The target is 7,8-dihydroneopterin aldolase from Synechococcus.

Target sequence: MFSAVRPLNNNPPAAHGDAIHVEGLKVWARVGVLPEERSLGQWFVVDLTIWLDLAPAGRSDDLSLTVDYGQAVAALQACAEQVVCHTVECFSEQLLDQVGEIYGPWPVRLILRKCHPPIPGFDGSISVERWRFAG

Starting minibinder sequence: QRRRRRRRRRRHRDDDDEVEEELPEFLFLLRWFLRRIADFFEYIRYKSKNNHSVTRSEFSEYISTLLKILRRVLRKLTKFLRKRRRRRRRRR

The predicted pose of the binder on its target:
């Protein structure tokens, strides 16, 4: 059934073929260890990469030969507003599940960034990088 | 001589550490409070751009959360000011 698993590219994301990158997708989510983070929410940024052969759509200008990344943007924004989690890892799992509902078991990478983590003395951000593959 | 230097160094270090710890904690909480306000302003604009608005329930929850954070900020400020008053009295 799904025994014909495609081998992973050597070290994701080794130089691999065509991709669509959705970068800088801001989402509001109630995620964090502090109760105040979960009661109202805060901003996160999602970067989503979808690997597919772009040449067919490029040659024909046929929308059916590519993916609807606008659908992903809207769905991830809506999904994020419904999530309540303690961890960024849990949040990333739910976002990836949503992507899987849209596209099926498709090779994607999702980077989820917590923009302003409430960590004393730290002005940076924290992110997790997640991968899903066919199968 | 050595004992005297260690005692002076330890005393100054304890005082400096205490003040440095209280001040960073207060500044962290204040920054976090201001960040919550800025983020909510941005969230309101985001909802408006998408032809939505913040619900009455969301606004009420936001205000409640802000008040909890503000109370914590004020506690730390009061604690810091009390410690400064004690130090000033001792130094005359």
């Amino acid at each position: 059934m799904f025994s014909a698993v495609r081998p992973l590219n050597n070290n994701p994301p080794a130089a691999h073929g065509d991709a669509i990158h959705v970068e800088g997708l801001k989402v509001w989510a109630r995620v964090g260890v502090l109760p105040e983070e979960r009661s109202l929410g805060q901003w996160f940024v999602v970067d989503l990469t979808i690997w597919l052969d772009l040449a067919p759509a490029g040659r024909s200008d046929d929308l059916s030969l590519t993916v609807d990344y606008g659908q992903a943007v809207a769905a991830l924004q809506a999904c994020a507003e419904q999530v309540v989690c303690h961890t960024v890892e849990c949040f990333s799992e739910q976002l990836l599940d949503q992507v899987g509902e849209i596209y099926g078991p498709w090779p994607v990478r999702l980077i989820l960034r917590k923009c302003h983590p409430p960590i004393p003395g730290f002005d940076g951000s924290i992110s997790v990088e997640r991968w899903r593959f066919a199968g | 001589q050595r004992r005297r230097r260690r005692r002076r160094r330890r005393r100054h270090r304890d005082d400096d550490d205490e003040v440095e710890e209280e001040l960073p904690e207060f500044l962290f909480l204040l920054r976090w409070f201001l960040r919550r306000i800025a983020d909510f302003f941005e969230y309101i604009r985001y909802k408006s751009k998408n032809n939505h608005s913040v619900t009455r329930s969301e606004f009420s929850e936001y205000i409640s959360t802000l008040l909890k954070i503000l109370r914590r900020v004020l506690r730390k400020l009061t604690k810091f000011l009390r410690k400064r008053r004690r130090r000033r009295r001792r130094r005359r």

All structures and changes in binding described here are computed predictions, not laboratory measurements.

## Mutant 1

Q: What do E42Y and E61P do to the starting binder?

A: The mutant ranks lower. On the binder's first helix, E42 forms a salt bridge with target K26 and hydrogen-bonds to target W43, which tyrosine only grazes. On the second helix, proline gives up E61's salt bridge with target R30 and may also strain the backbone. Either mutation could be responsible.

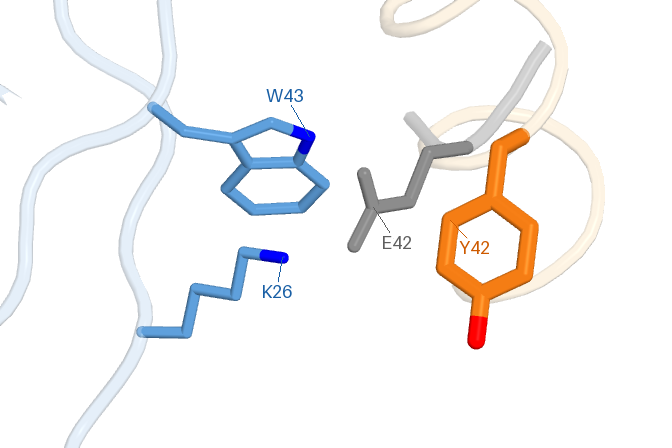
E42Y beside target K26 and W43, with the old side chain gray, the new one orange and target residues blue. These views use one predicted model apiece and draw its polar contacts as dashes; the text goes by what most predictions agree on, which may be fewer bonds.

## Mutant 2

Q: How do D39S and Y62W fare?

A: They come out behind in the prediction. Binder D39, in the first helix, lies against target W28 and W43, with a backbone hydrogen bond to W43. The smaller serine retains only W28. On the second helix, W62 meets target L40 just as tyrosine does, so the clearer loss is at 39, though neither mutation is tested alone.

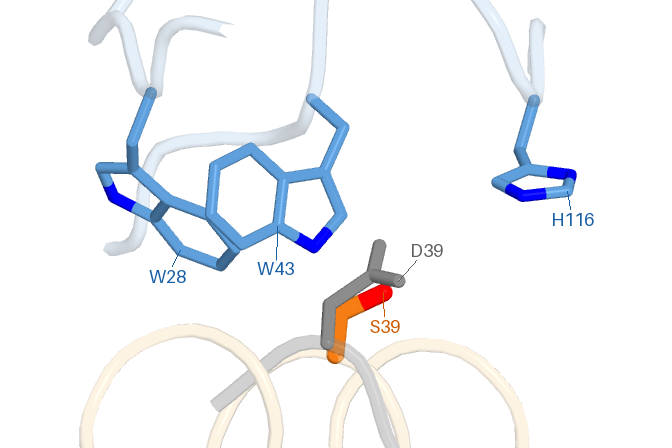
D39S with target W28, W43 and H116.

## Mutant 3

Q: What about D39L with Y46L?

A: Predicted binding is far weaker. Binder D39 and Y46 both rest against target W43, and Y46 also reaches target Q77. With leucines there, the binder has no reliable placement, so new contacts cannot be read. Hydrophobicity alone does not appear to satisfy this patch.

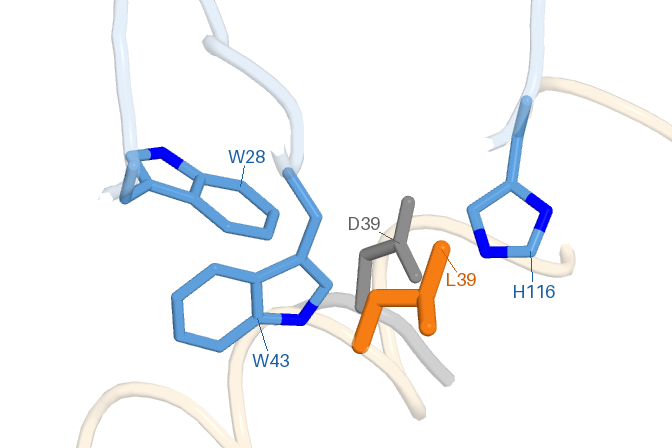
D39L with target W28, W43 and H116.

## Mutant 4

Q: Does E42D make a difference?

A: The ranking stays about level, and the mutation is not kept. Aspartate preserves the salt bridge with target K26, along with the hydrogen bond and packing to target W43. The carboxylate seems to matter more than the chain's length.

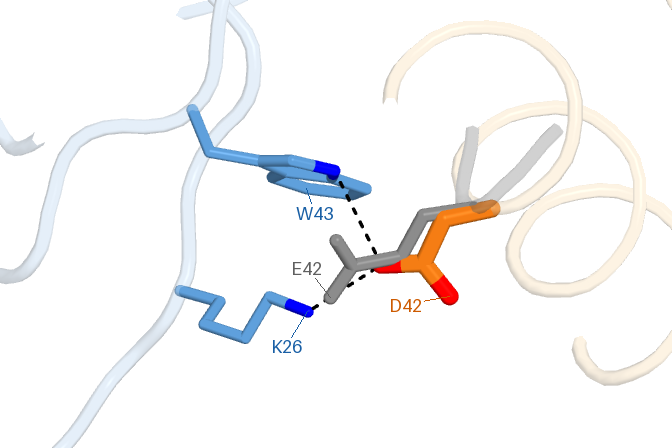
E42D with target K26 and W43.

## Mutant 5

Q: What happens with R6F and R35Q?

A: The mutant ranks higher and becomes the running best. Binder position 6, in a loop, has no lasting target contact as either residue. In the first helix, Q35 lies against target H116 as arginine does. A neutral amide may suit the histidine better, but the contacts neither explain the gain nor separate the mutations.

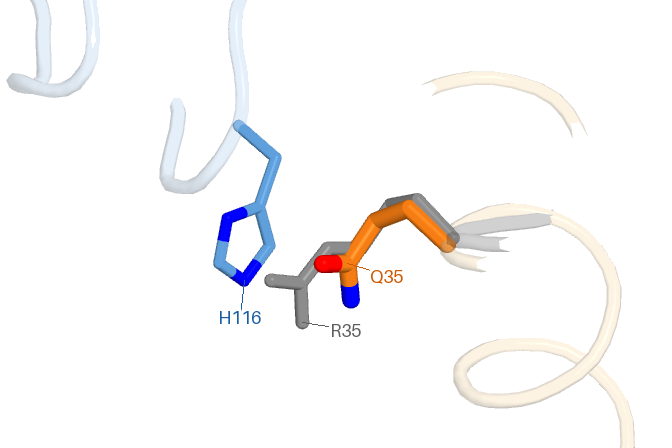
R35Q with target H116.

## Mutant 6

Q: How does adding E20R and Y43H turn out?

A: The binder is predicted to bind more weakly than the running best. Its position 20 stays clear of the target. Further along the first helix, Y43 packs against target W28 and W43 and hydrogen-bonds to target E81. Histidine keeps the packing but not that bond, and binder K47's salt bridge to E81 also disappears.

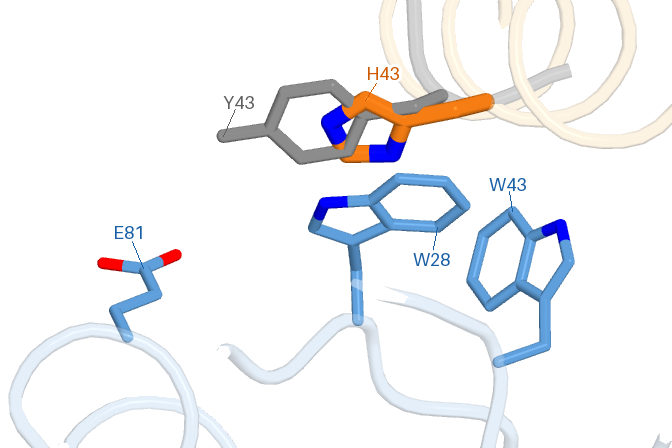
Y43H with target W28, W43 and E81.

## Mutant 7

Q: And Y43N with I69K?

A: This pair falls far behind in the prediction. Binder N43 still touches target W28 and W43, but offers no ring and misses target E81. On the second helix, K69 lies against target E36 as isoleucine does, gaining no salt bridge, while binder T65 loses hold of target E36 and S39. Both mutations may contribute.

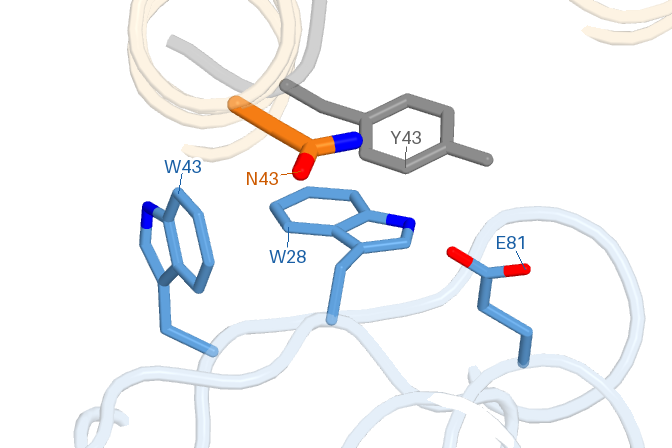
Y43N with target W28, W43 and E81.

## Mutant 8

Q: What does K68S change?

A: The ranking hardly moves, and the running best stands. In the binder's second helix, K68 has no stable target contact, whereas serine hydrogen-bonds to target E36. An exposed bond like this may gain little over bonding to water.

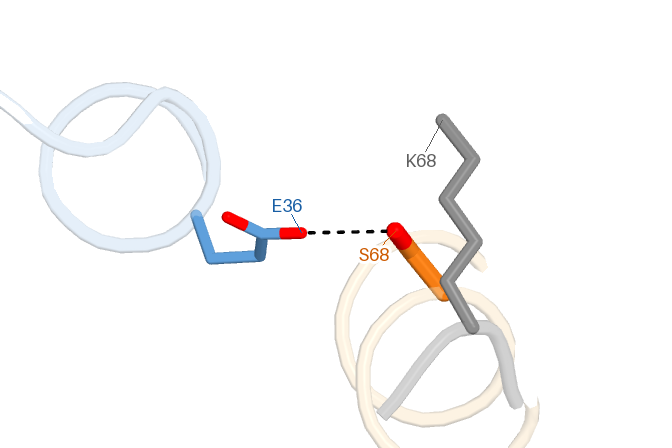
K68S with target E36.

## Mutant 9

Q: Where do D39G and E58N leave the binder?

A: It ranks much lower. Binder G39 only brushes target W28 and W43, and Y46 comes away from W43. On the second helix, N58 gives up just a faint contact with target R30. Glycine is the likelier cause, since it removes packing and tends to loosen helices.

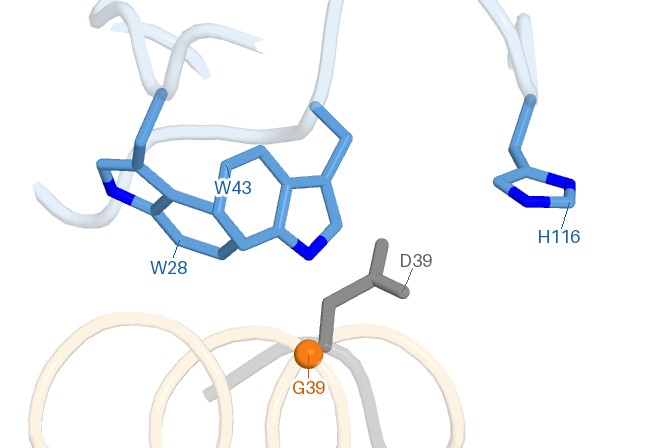
D39G with target W28, W43 and H116.

## Mutant 10

Q: What is the effect of H52R and T78V?

A: The mutant comes out ahead in the prediction, and both mutations carry forward. In the loop between the binder's helices, H52 has no steady partner, but the longer, positive arginine forms a salt bridge with target E81. Binder Y46 gains a hydrogen bond to E81, while K47 loses its bridge there. The new pairing plausibly helps, though V78, away from the target in the second helix, could contribute too.

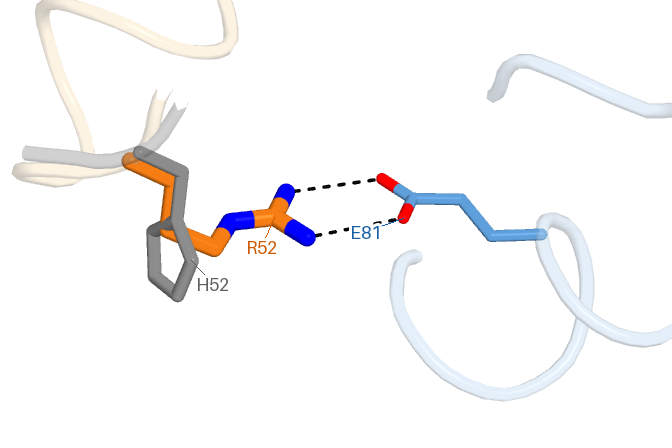
H52R with target E81.

## Mutant 11

Q: How do F40H and R72F compare with the running best?

A: They rank lower. In the binder's first helix, F40 packs against target L40, whereas the more polar histidine only skims target W28. In the second, phenylalanine cannot replace R72's salt bridge to target E36. Binder W32 also loses target L34 and E36, leaving several possible causes.

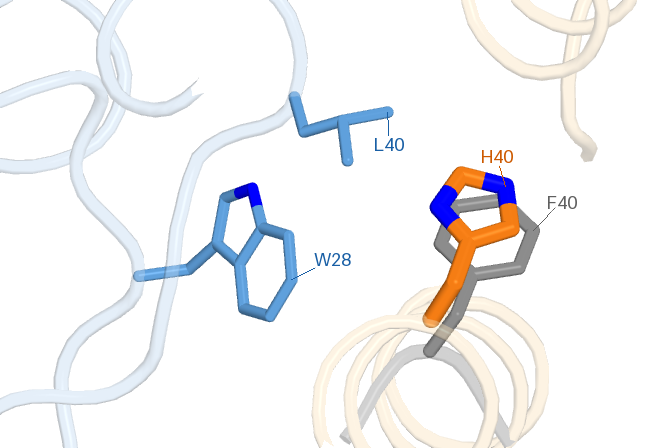
F40H with target W28 and L40.

## Mutant 12

Q: What does Y43H do alone?

A: It weakens predicted binding. Binder H43 still meets target W28 and W43, while nearby Y46 loses its hydrogen bond to target E81. Tyrosine's larger ring probably covers the tryptophans better, which would also fit the result with asparagine.

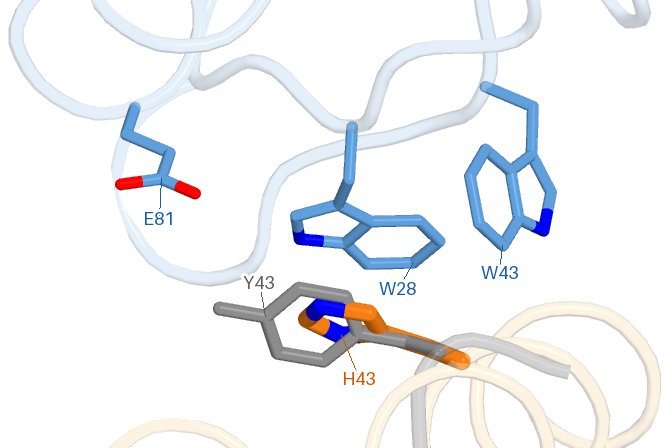
Y43H with target W28, W43 and E81.

## Mutant 13

Q: What follows from Y62M?

A: The mutant is predicted to bind more tightly and becomes the running best. Binder Y62 packs against target L40, but methionine reaches both L40 and W28, perhaps because its flexible, nonpolar chain fits between them. Neighbors shift too: binder R36 replaces F40 against target L40, K47 regains its bridge to target E81, and D39 loses its backbone bond to target W43.

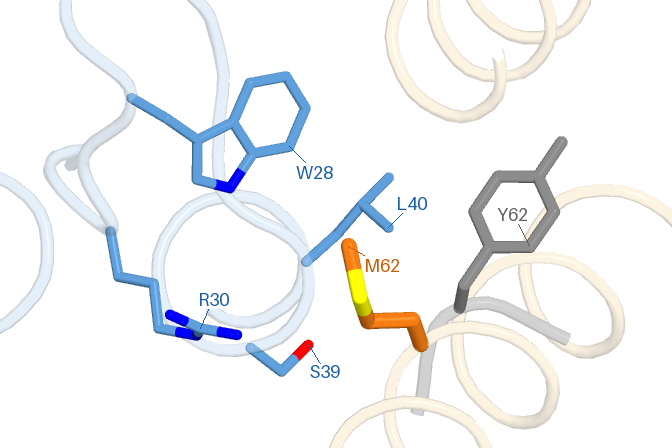
Y62M with target W28, R30, S39 and L40.

## Mutant 14

Q: How does Y43H fare alongside T65A?

A: The pair comes out behind in the prediction. Binder H43 stays against target W28 and W43, but Y46 and K47 let go of target E81. On the second helix, A65 still touches target L40 and packs against S39, but loses threonine's hydrogen bond to S39 and its contact with E36.

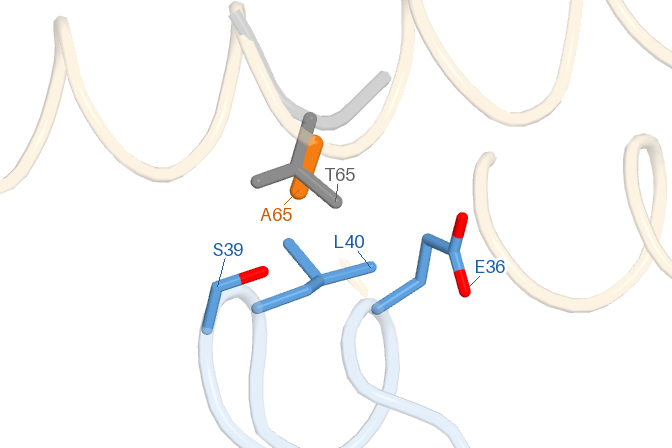
T65A with target E36, S39 and L40.

## Mutant 15

Q: And T65A by itself?

A: It ranks about even with the running best and is not kept. Binder A65 packs against target E36, S39 and L40, so threonine's hydrogen bond looks dispensable. This points to Y43H as the cost in the previous mutant. Binder Y46 loses its bond to target E81 here too, so that loss alone seems not to explain histidine's penalty.

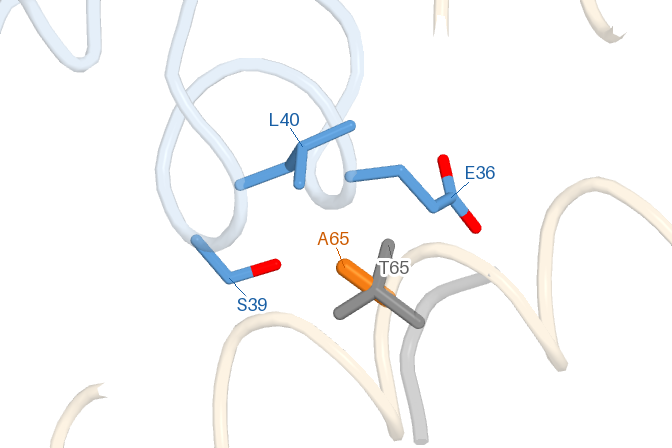
T65A with target E36, S39 and L40.

## Mutant 16

Q: What happens when D39G joins Y43H?

A: The mutant ranks far lower. Binder G39 makes a backbone hydrogen bond to target W43 but loses aspartate's packing against W28 and W43. H43 still touches both, while binder M62 slips off W28. The drop exceeds those of the other Y43H mutants, suggesting that a backbone bond cannot replace the side chain at 39.

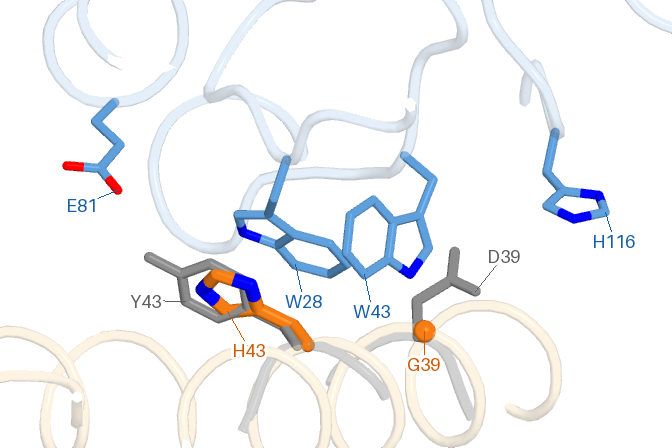
Y43H and D39G with target W28, W43, E81 and H116.

## The overall best

Q: Which design finishes on top?

A: Mutant 13, carrying R6F, R35Q, H52R, Y62M and T78V, ranks far above the start and has a confidently predicted interface.

Final sequence: QRRRRFRRRRRHRDDDDEVEEELPEFLFLLRWFLQRIADFFEYIRYKSKNNRSVTRSEFSEMISTLLKILRRVLRKLVKFLRKRRRRRRRRR

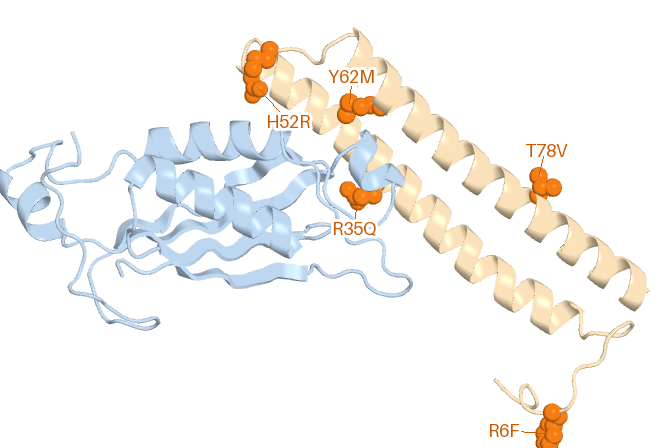
The final complex, with the target pale blue, the binder pale orange and side chains that differ from the start as orange spheres.

## What the target wants

Q: What do the predictions favor?

A: They favor close cover of target W28 and W43 by binder D39, Y43 and Y46, with a flexible, nonpolar M62 spanning target W28 and L40. Tyrosine over histidine at 43, and methionine over tyrosine at 62, are supported by single mutations.

Around this patch, they favor complementary charges: either acid at binder 42 for target K26, and R52 with K47 for target E81. The final model also pairs binder R31, E58 and R72 with target D123, R30 and E36, respectively. Binder Q35 hydrogen-bonds to target H116, while the aromatic F28 and W32, never mutated, lie against target P118 and nearby loop residues. Binder 65 tolerates alanine and 68 serine, so an extra hydrogen bond is not automatically a gain.

The predictions disfavor a smaller side chain at binder 43. They also argue against glycine, serine or leucine at 39, and against giving up the charges at 42, 61 and 72 or the phenylalanine at 40, although those mutations are seen only in pairs.